# Design review: a minibinder for a Helicobacter CN hydrolase domain-containing protein

Target sequence: MRIELYQQDTLALNDSRLALFCHKLQRGTLVALPEYTLNPFFTILRTQKMSDTLAHSSAQLKLLENLASKHHIHFIAPIIIKARGTLYKQLVYISPESKKHIYYTQQRLIEYEYWDEAAYFGNPQPKSIKTPSIFMLGECKIAMLFGFEIHFDEIWCKLKAQGVDIVIMPCANTFDSANRWRELCKMRALLNGCAILRVNRVGSCKVDSEQWDFYGDSLIAMPDGTILDHLGDTQERLSITLTRAQITHIAKEWGFRKVFD

Starting binder: FDEVEELLDDLDPEEKEPLAAEYLSPEQGASYRSATADGGTSQPAEIERNRLVRALKRELRKRVESGSLTIEEARRRARRR

Computed backbone of the complex, before any changes:
């Protein structure tokens, strides 16, 4: 299965980069986009009308649907939808072979005073974690997860119980945190016997006197706790072919993929 | 917008070899040639080729931004006889 981690800054609706990128891809490729690439970063979103944000996100989704159909490619992408009179922060899986998408609503949101997504987005945060959305592609069982959710043990218990092979994890990681995130990805991959593909954005966002710098470092963590490849801090793509046989073979060496009744 | 990204996306792996030889270190240029020689079908060869293409993009961006290289000059260099 061919996978592309498309490490970018925010892509405007009229930006030809995504279409040009898709034109060169092999049919059946899965493209993963970071958080806040199809919509502005959180600090900018807070300054916009809800209706404008929703219209923009809907137009981005339609663009992805057209590109998926035109080039016969799959997407995992961030979207924002309206639900219960508010904004829901979601991931979407788009298949070129189906008009029905698979959605995942983020279950644990950032609540820091300087970055309070839970106060802005109306996502339910259930007392008991629900299993993240899972789909099959290229014999692999794939889950999609938001970067912040890596911290919550119950999510990983759910994913492991489902026999997930690959976790695609869109991120918007910032500040001096790259080493911490690498260690989290390596250990979660080892302990759960899966590959983790972290796709982080790049670029800067400045609102008032606050500046947010996103450092990229998109990576592939393998079931043995190693990083197979990683990007730098610029607009780049990480291209890889993974198979279920490769993932399960590596996971068997340590045996942590095993589930006890 | 990034003209270097567009240039390199338009080139086949073999067409990038003259650019790697010119703008990367001699060691990196040799590594690119080696990683491309077998069609780049093994996973280690694919990863190494992709790392070297990323390094090439960074080097070309610096030269284009400084004005010491144009996209057309880079394209002509990639066109070997």
């Amino acid at each position: 299965m061919r996978i592309e981690l498309y490490q970018q800054d925010t892509l405007a609706l009229n930006d030809s980069r995504l279409a040009l990128f898709c034109h060169k891809l092999q049919r059946g490729t899965l493209v993963a986009l970071p958080e806040y690439t199809l919509n502005p970063f959180f600090t900018i979103l807070r300054t916009q009308k809800m209706s404008d944000t929703l219209a923009h996100s809907s137009a981005q989704l339609k663009l992805l649907e057209n590109l998926a159909s035109k080039h016969h490619i799959h997407f995992i992408a961030p979207i924002i939808i309206k639900a219960r009179g508010t904004l829901y922060k979601q991931l979407v899986y788009i298949s070129p072979e189906s008009k029905k998408h698979i959605y995942y609503t983020q279950q644990r949101l950032i609540e820091y005073e300087y970055w309070d997504e839970a106060a802005y987005f109306g996502n339910p945060q259930p007392k008991s974690i629900k299993t993240p959305s899972i789909f099959m592609l290229g014999e692999c069982k794939i889950a999609m997860l938001f970067g912040f959710e890596i911290h919550f043990d119950e999510i990983w218990c759910k994913l492991k119980a489902q026999g997930v092979d690959i976790v695609i994890m869109p991120c918007a990681n910032t500040f001096d945190s790259a080493n911490r995130w690498r260690e989290l990805c390596k250990m979660r991959a080892l302990l759960n016997g899966c590959a983790i593909l972290r796709v982080n954005r790049v670029g800067s966002c400045k609102v008032d006197s606050e500046q947010w710098d996103f450092y990229g470092d998109s990576l592939i963590a393998m079931p043995d706790g190693t990083i197979l490849d990683h990007l730098g801090d610029t607009q780049e793509r990480l291209s890889i072919t993974l198979t279920r046989a490769q993932i399960t073979h590596i996971a068997k060496e340590w045996g942590f993929r095993k589930v006890f009744d | 917008f990034d003209e270097v990204e567009e240039l390199l996306d338009d080139l086949d792996p073999e067409e990038k070899e003259p650019l790697a030889a010119e703008y990367l270190s001699p060691e990196q240029g040799a590594s690119y040639r080696s990683a491309t020689a077998d069609g780049g079908t093994s996973q280690p060869a694919e990863i190494e080729r992709n790392r070297l293409v990323r390094a090439l993009k960074r080097e070309l961006r610096k030269r284009v931004e400084s004005g010491s290289l144009t996209i057309e000059e880079a394209r002509r260099r990639a066109r070997r006889r």

Nothing here is measured in a lab: every structure and every effect is a computational prediction.

## 1. Q43Y

The starting binder is the first incumbent, the design to beat. Its Q43, in helix 4, rests against target I240 and hydrogen-bonds to target Q246 and the T241 backbone. Tyrosine here is predicted to be harmful. The candidate has no reliable bound structure, but the ring plausibly cannot reproduce glutamine's fit.

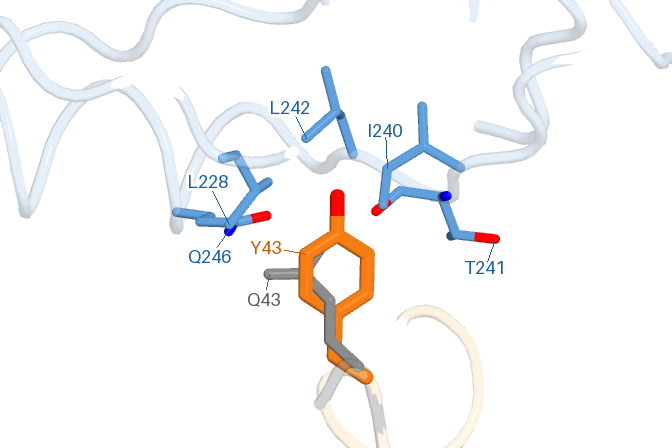
Q43Y overlaid on the incumbent's pose near target I240, T241 and Q246, with the old side chain gray, the new one orange and target residues blue. These views use one predicted model apiece and draw its polar contacts as dashes; some don't hold up in repeat predictions, and the text doesn't count them.

## 2. Q43D and R51K

Aspartate replaces the same glutamine, and lysine replaces R51, a helix 4 residue that forms a salt bridge with target D229 and a hydrogen bond to the target L228 backbone. Predicted affinity is lower, and the binder's placement is uncertain. Both new side chains are shorter and may miss their partners, though neither can be blamed alone.

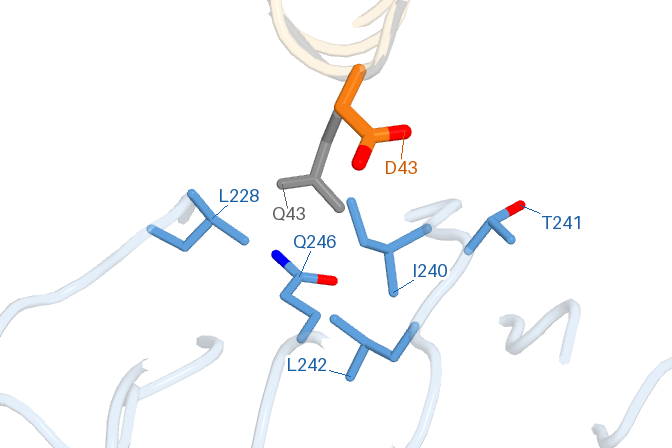
Q43D overlaid on the incumbent's pose, beside target I240, T241 and Q246.

## 3. D9N and R51T

Two charged binder residues become neutral: D9 in helix 1, which pairs with target R237, and R51, which pairs with target D229. The combination is predicted to be harmful. No dependable pose emerges, so weakened contact on two helices at once is only a possible explanation.

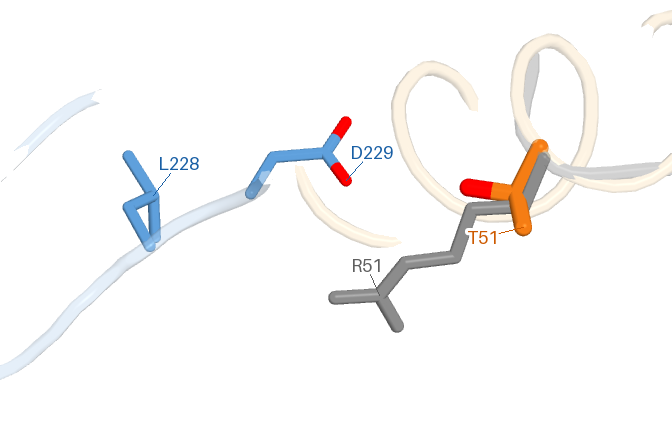
R51T overlaid on the incumbent's pose, with target L228 and D229.

## 4. R51A and R54Y

Both of these helix 4 arginines form salt bridges with target D229, and R54 also lies against target L231. Replacing them lowers predicted affinity. The new contacts cannot be read with confidence, but the target's aspartate may be left without a good polar partner.

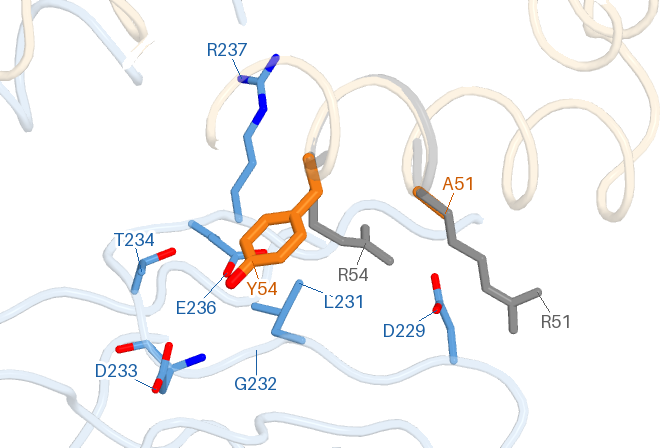
R54Y and R51A overlaid on the incumbent's pose, near target D229, L231 and E236.

## 5. Q43W

Tryptophan takes the place of the binder glutamine that meets target I240, T241 and Q246. This change is predicted to be harmful, and the starting binder remains the incumbent. As with tyrosine, no settled pose appears, suggesting that a large, rigid ring suits this site poorly.

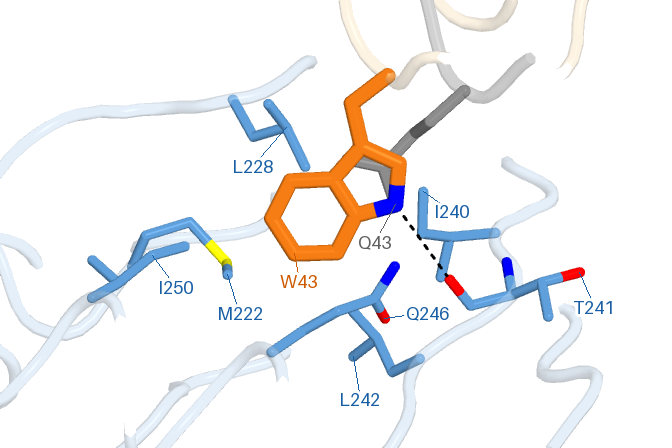
Q43W among target M222, L228, I240, L242 and Q246.

## 6. F1Y

F1, in the binder's N-terminal loop, has no consistent contact with the target. With tyrosine there, predicted affinity is much higher, and this candidate becomes the incumbent.

Y1 settles against target R17, L20 and F21, while binder E46 gains a hydrogen bond to target T241. Tyrosine keeps a ring for the leucine and phenylalanine and adds a hydroxyl, which may suit the patch's polar edge. The likely benefit is an extra anchor on a target helix.

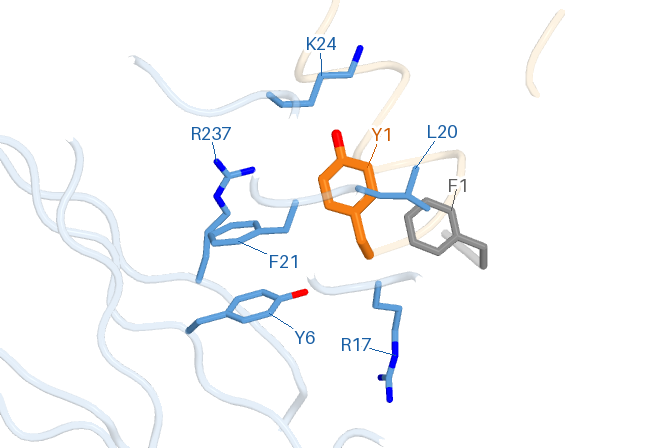
F1Y with target R17, L20 and F21, the old binder overlaid on the new pose.

## 7. D9Y

In the incumbent, D9 touches target K24 and forms a salt bridge with target R237. Tyrosine in its place is predicted to be very harmful.

Y9 still leans on R237 but offers it no opposite charge. Three other binder contacts disappear: Y1 with target F21, the E5 salt bridge to R237, and an E46 hydrogen bond to target T241. Trading a small acid for a bulky ring appears to unsettle the wider interface.

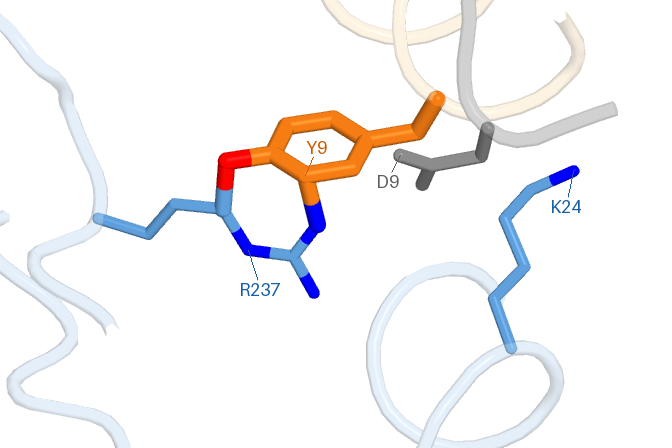
D9Y beside target K24 and R237.

## 8. D9G and R51D

This candidate removes the binder side chain that meets target K24 and R237, and reverses the charge facing target D229. Predicted affinity falls sharply, with no trustworthy pose. Glycine may loosen helix 1 as well as removing a salt bridge, and binder D51 may repel D229; the effects cannot be separated.

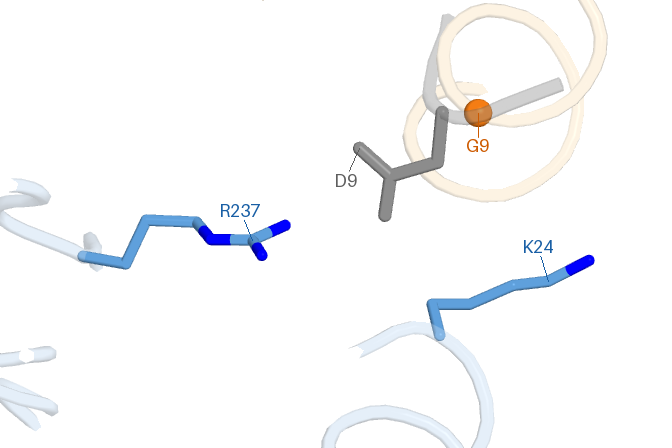
D9G overlaid on the incumbent's pose, with target K24 and R237.

## 9. Q43H and I47R

Binder Q43 hydrogen-bonds to target T241 and Q246, while I47, one turn along, sits against target L228, D229 and I240. Histidine and arginine together are predicted to be strongly harmful. The bound arrangement is unresolved. A long, charged side chain may fit badly between the target's leucine and isoleucine, and histidine may also contribute.

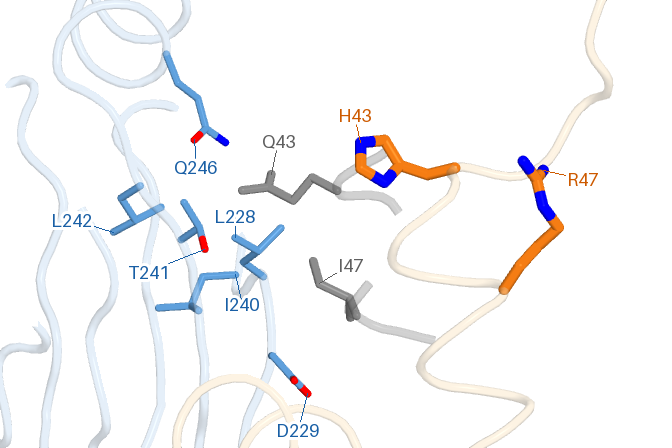
Q43H and I47R overlaid on the incumbent's pose, near target L228, D229, I240 and Q246.

## 10. D9Y and N50L

Tyrosine again replaces the binder's partner for target K24 and R237, and leucine replaces N50 in helix 4, which hydrogen-bonds to the target S239 backbone. The result is far lower predicted affinity and no reliable placement. Leucine's side chain cannot make that bond, but D9Y alone already carries a large predicted cost, so little is learned about position 50.

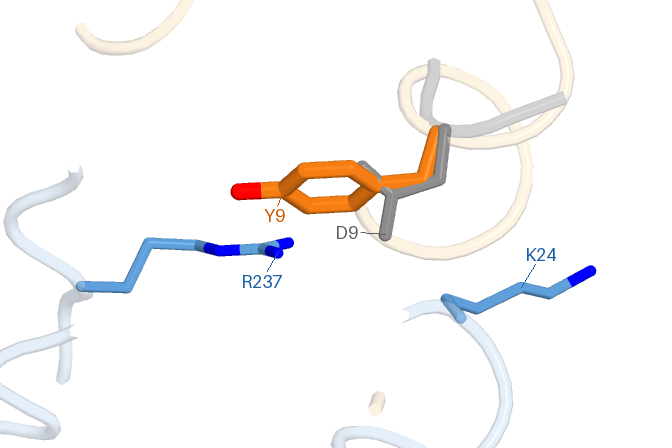
D9Y overlaid on the incumbent's pose, next to target K24 and R237.

## 11. D10A

D10, in binder helix 1, forms a salt bridge with target K24. Trimming it to alanine is predicted to be harmful.

A10 makes no lasting contact. Binder D9 picks up a salt bridge to K24, yet Y1 comes away from target R17, L20 and F21. The original charge pair probably helps position the binder's N-terminal end against that helix.

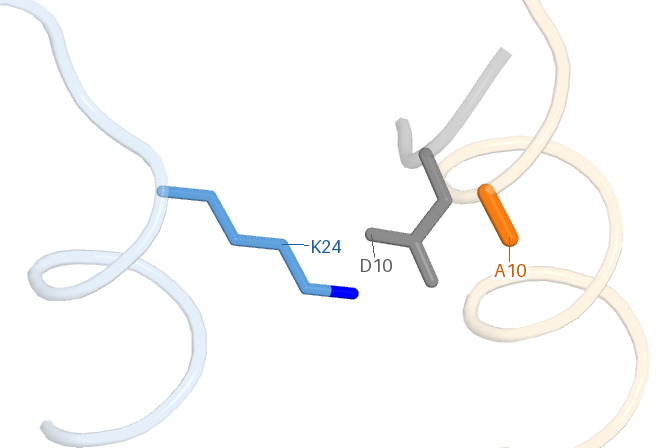
D10A with target K24.

## 12. I47V and R51Q

Binder I47 contacts target L228, D229 and I240, and R51 bonds to the L228 backbone and pairs with D229. Shortening them to valine and glutamine is predicted to be very helpful. Both changes join F1Y in the new incumbent.

V47 keeps L228 and D229 but gives up I240, and Q51 lies against D229 and hydrogen-bonds to it. Binder Q43 now reaches target L228, and binder E46 reaches target I240. A like-charge approach between binder K57 and target R237 goes away, although another appears between binder E5 and target E236. The smaller side chains may let helix 4 seat more snugly. Neither change earns the credit alone, but a salt bridge at position 51 is evidently dispensable in this combination.

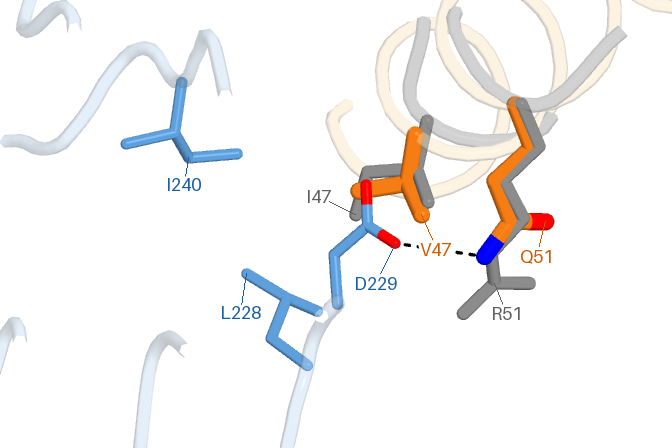
I47V and R51Q against target L228, D229 and I240.

## 13. E5F and E59V

Two binder glutamates become hydrophobic: E5 in helix 1, close to the like-charged target E236, and E59 in helix 4, which has no regular target contact. Predicted affinity is much lower.

F5 lies against target R237, V59 stays off the interface, and binder Y1 loses target F21. The new ring may disturb the tyrosine's seat, outweighing any relief from repulsion. Valine's weak helix preference could also matter.

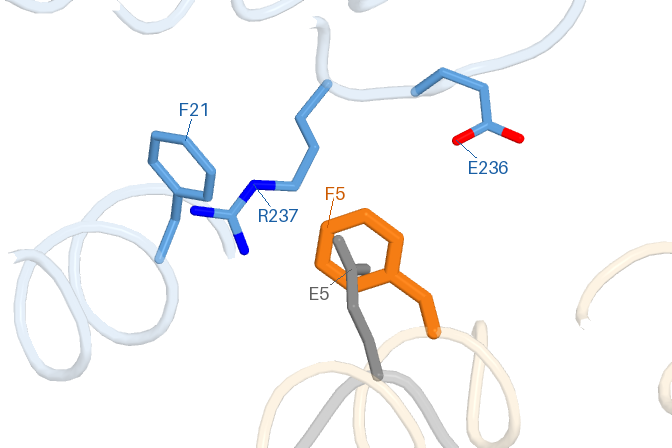
E5F near target F21, E236 and R237.

## 14. A20I and Q43L

A20, in binder helix 2, has no steady target partner. Binder Q43 touches target L228 and I240 and hydrogen-bonds to target T241 and Q246. Isoleucine and leucine at these positions are predicted to be harmless, with no clear gain, so the incumbent stays.

I20 remains out of contact, L43 nestles against target I240 and L242, and binder K57 again approaches target R237. Nonpolar packing may make up for the lost hydrogen bonds, which suggests that size and shape matter more than polarity at position 43.

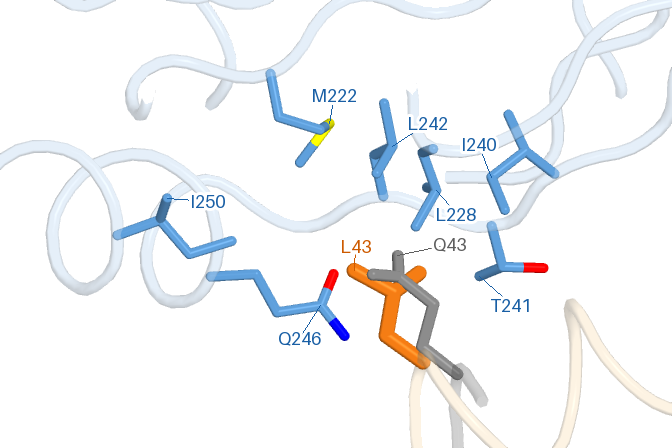
Q43L among target L228, I240, L242 and Q246.

## 15. E46G

E46, in binder helix 4, presses against target I240 and T241 and hydrogen-bonds to both the backbone and side chain of T241. Glycine is predicted to be severely harmful here. No credible pose remains, probably because the change removes those side-chain contacts and makes the helix more flexible.

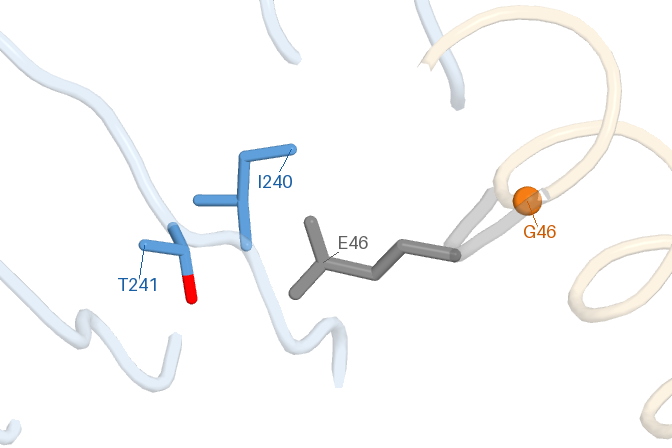
E46G beside target I240 and T241.

## 16. Y1W and D10K

The binder ring that covers target R17, L20 and F21 grows larger, and the acid paired with target K24 becomes a lysine. This candidate has far lower predicted affinity.

W1 retains only R17, and K10 merely grazes K24. Binder R54 and K57 lose their contacts with target E236, and binder E5 is no longer near it. Repulsion between the lysines, a poorly fitting indole, or both could shift the binder.

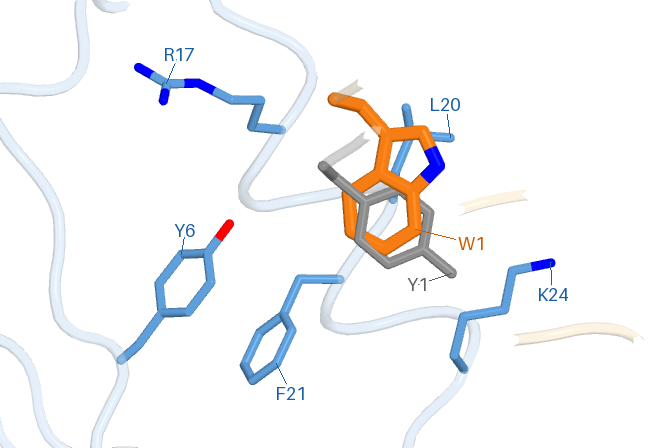
Y1W with target R17, L20, F21 and K24.

## The final design and what the target wants

The best design is candidate 12, which carries F1Y, I47V and R51Q. Its interface is confidently modelled, and its predicted affinity is much higher than the starting binder's.

Final binder: YDEVEELLDDLDPEEKEPLAAEYLSPEQGASYRSATADGGTSQPAEVERNQLVRALKRELRKRVESGSLTIEEARRRARRR

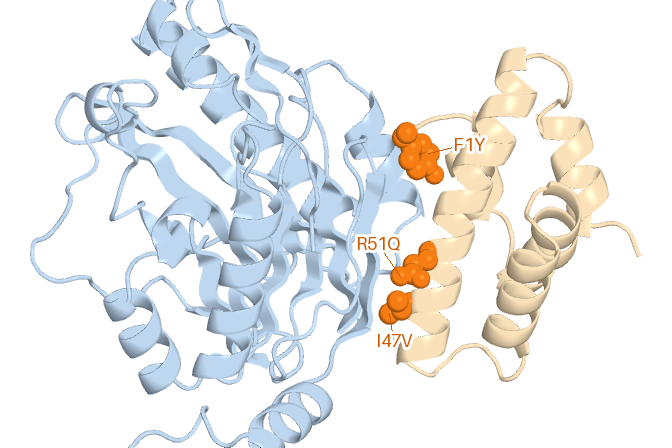
The whole final complex, with the target pale blue, the binder pale orange and side chains that differ from the start as orange spheres.

At the binder's N-terminal end, the predictions favor tyrosine at position 1, against target R17, L20 and F21, supported by aspartates at 9 and 10 for target R237 and K24. Single changes support all three choices.

Along helix 4, they favor a medium-sized, uncharged residue at 43, either glutamine or leucine, and glutamate at 46 for target I240 and T241. Valine at 47 and glutamine at 51 are favored as a pair over target L228 and D229. Binder N50 bonds to the target S239 backbone, while R54 and K57 pair with target D229 and E236 respectively; none of these three is tested alone.

The predictions argue against large aromatics at 43, glycine at 46, and removing the acid at 9 or 10. Arginine at 47, aspartate at 51, phenylalanine at 5 and tryptophan at 1 are suspect, though each appears only alongside another change. Every candidate seen to pull Y1 away from target F21 has lower predicted affinity, so that contact is worth checking after any change.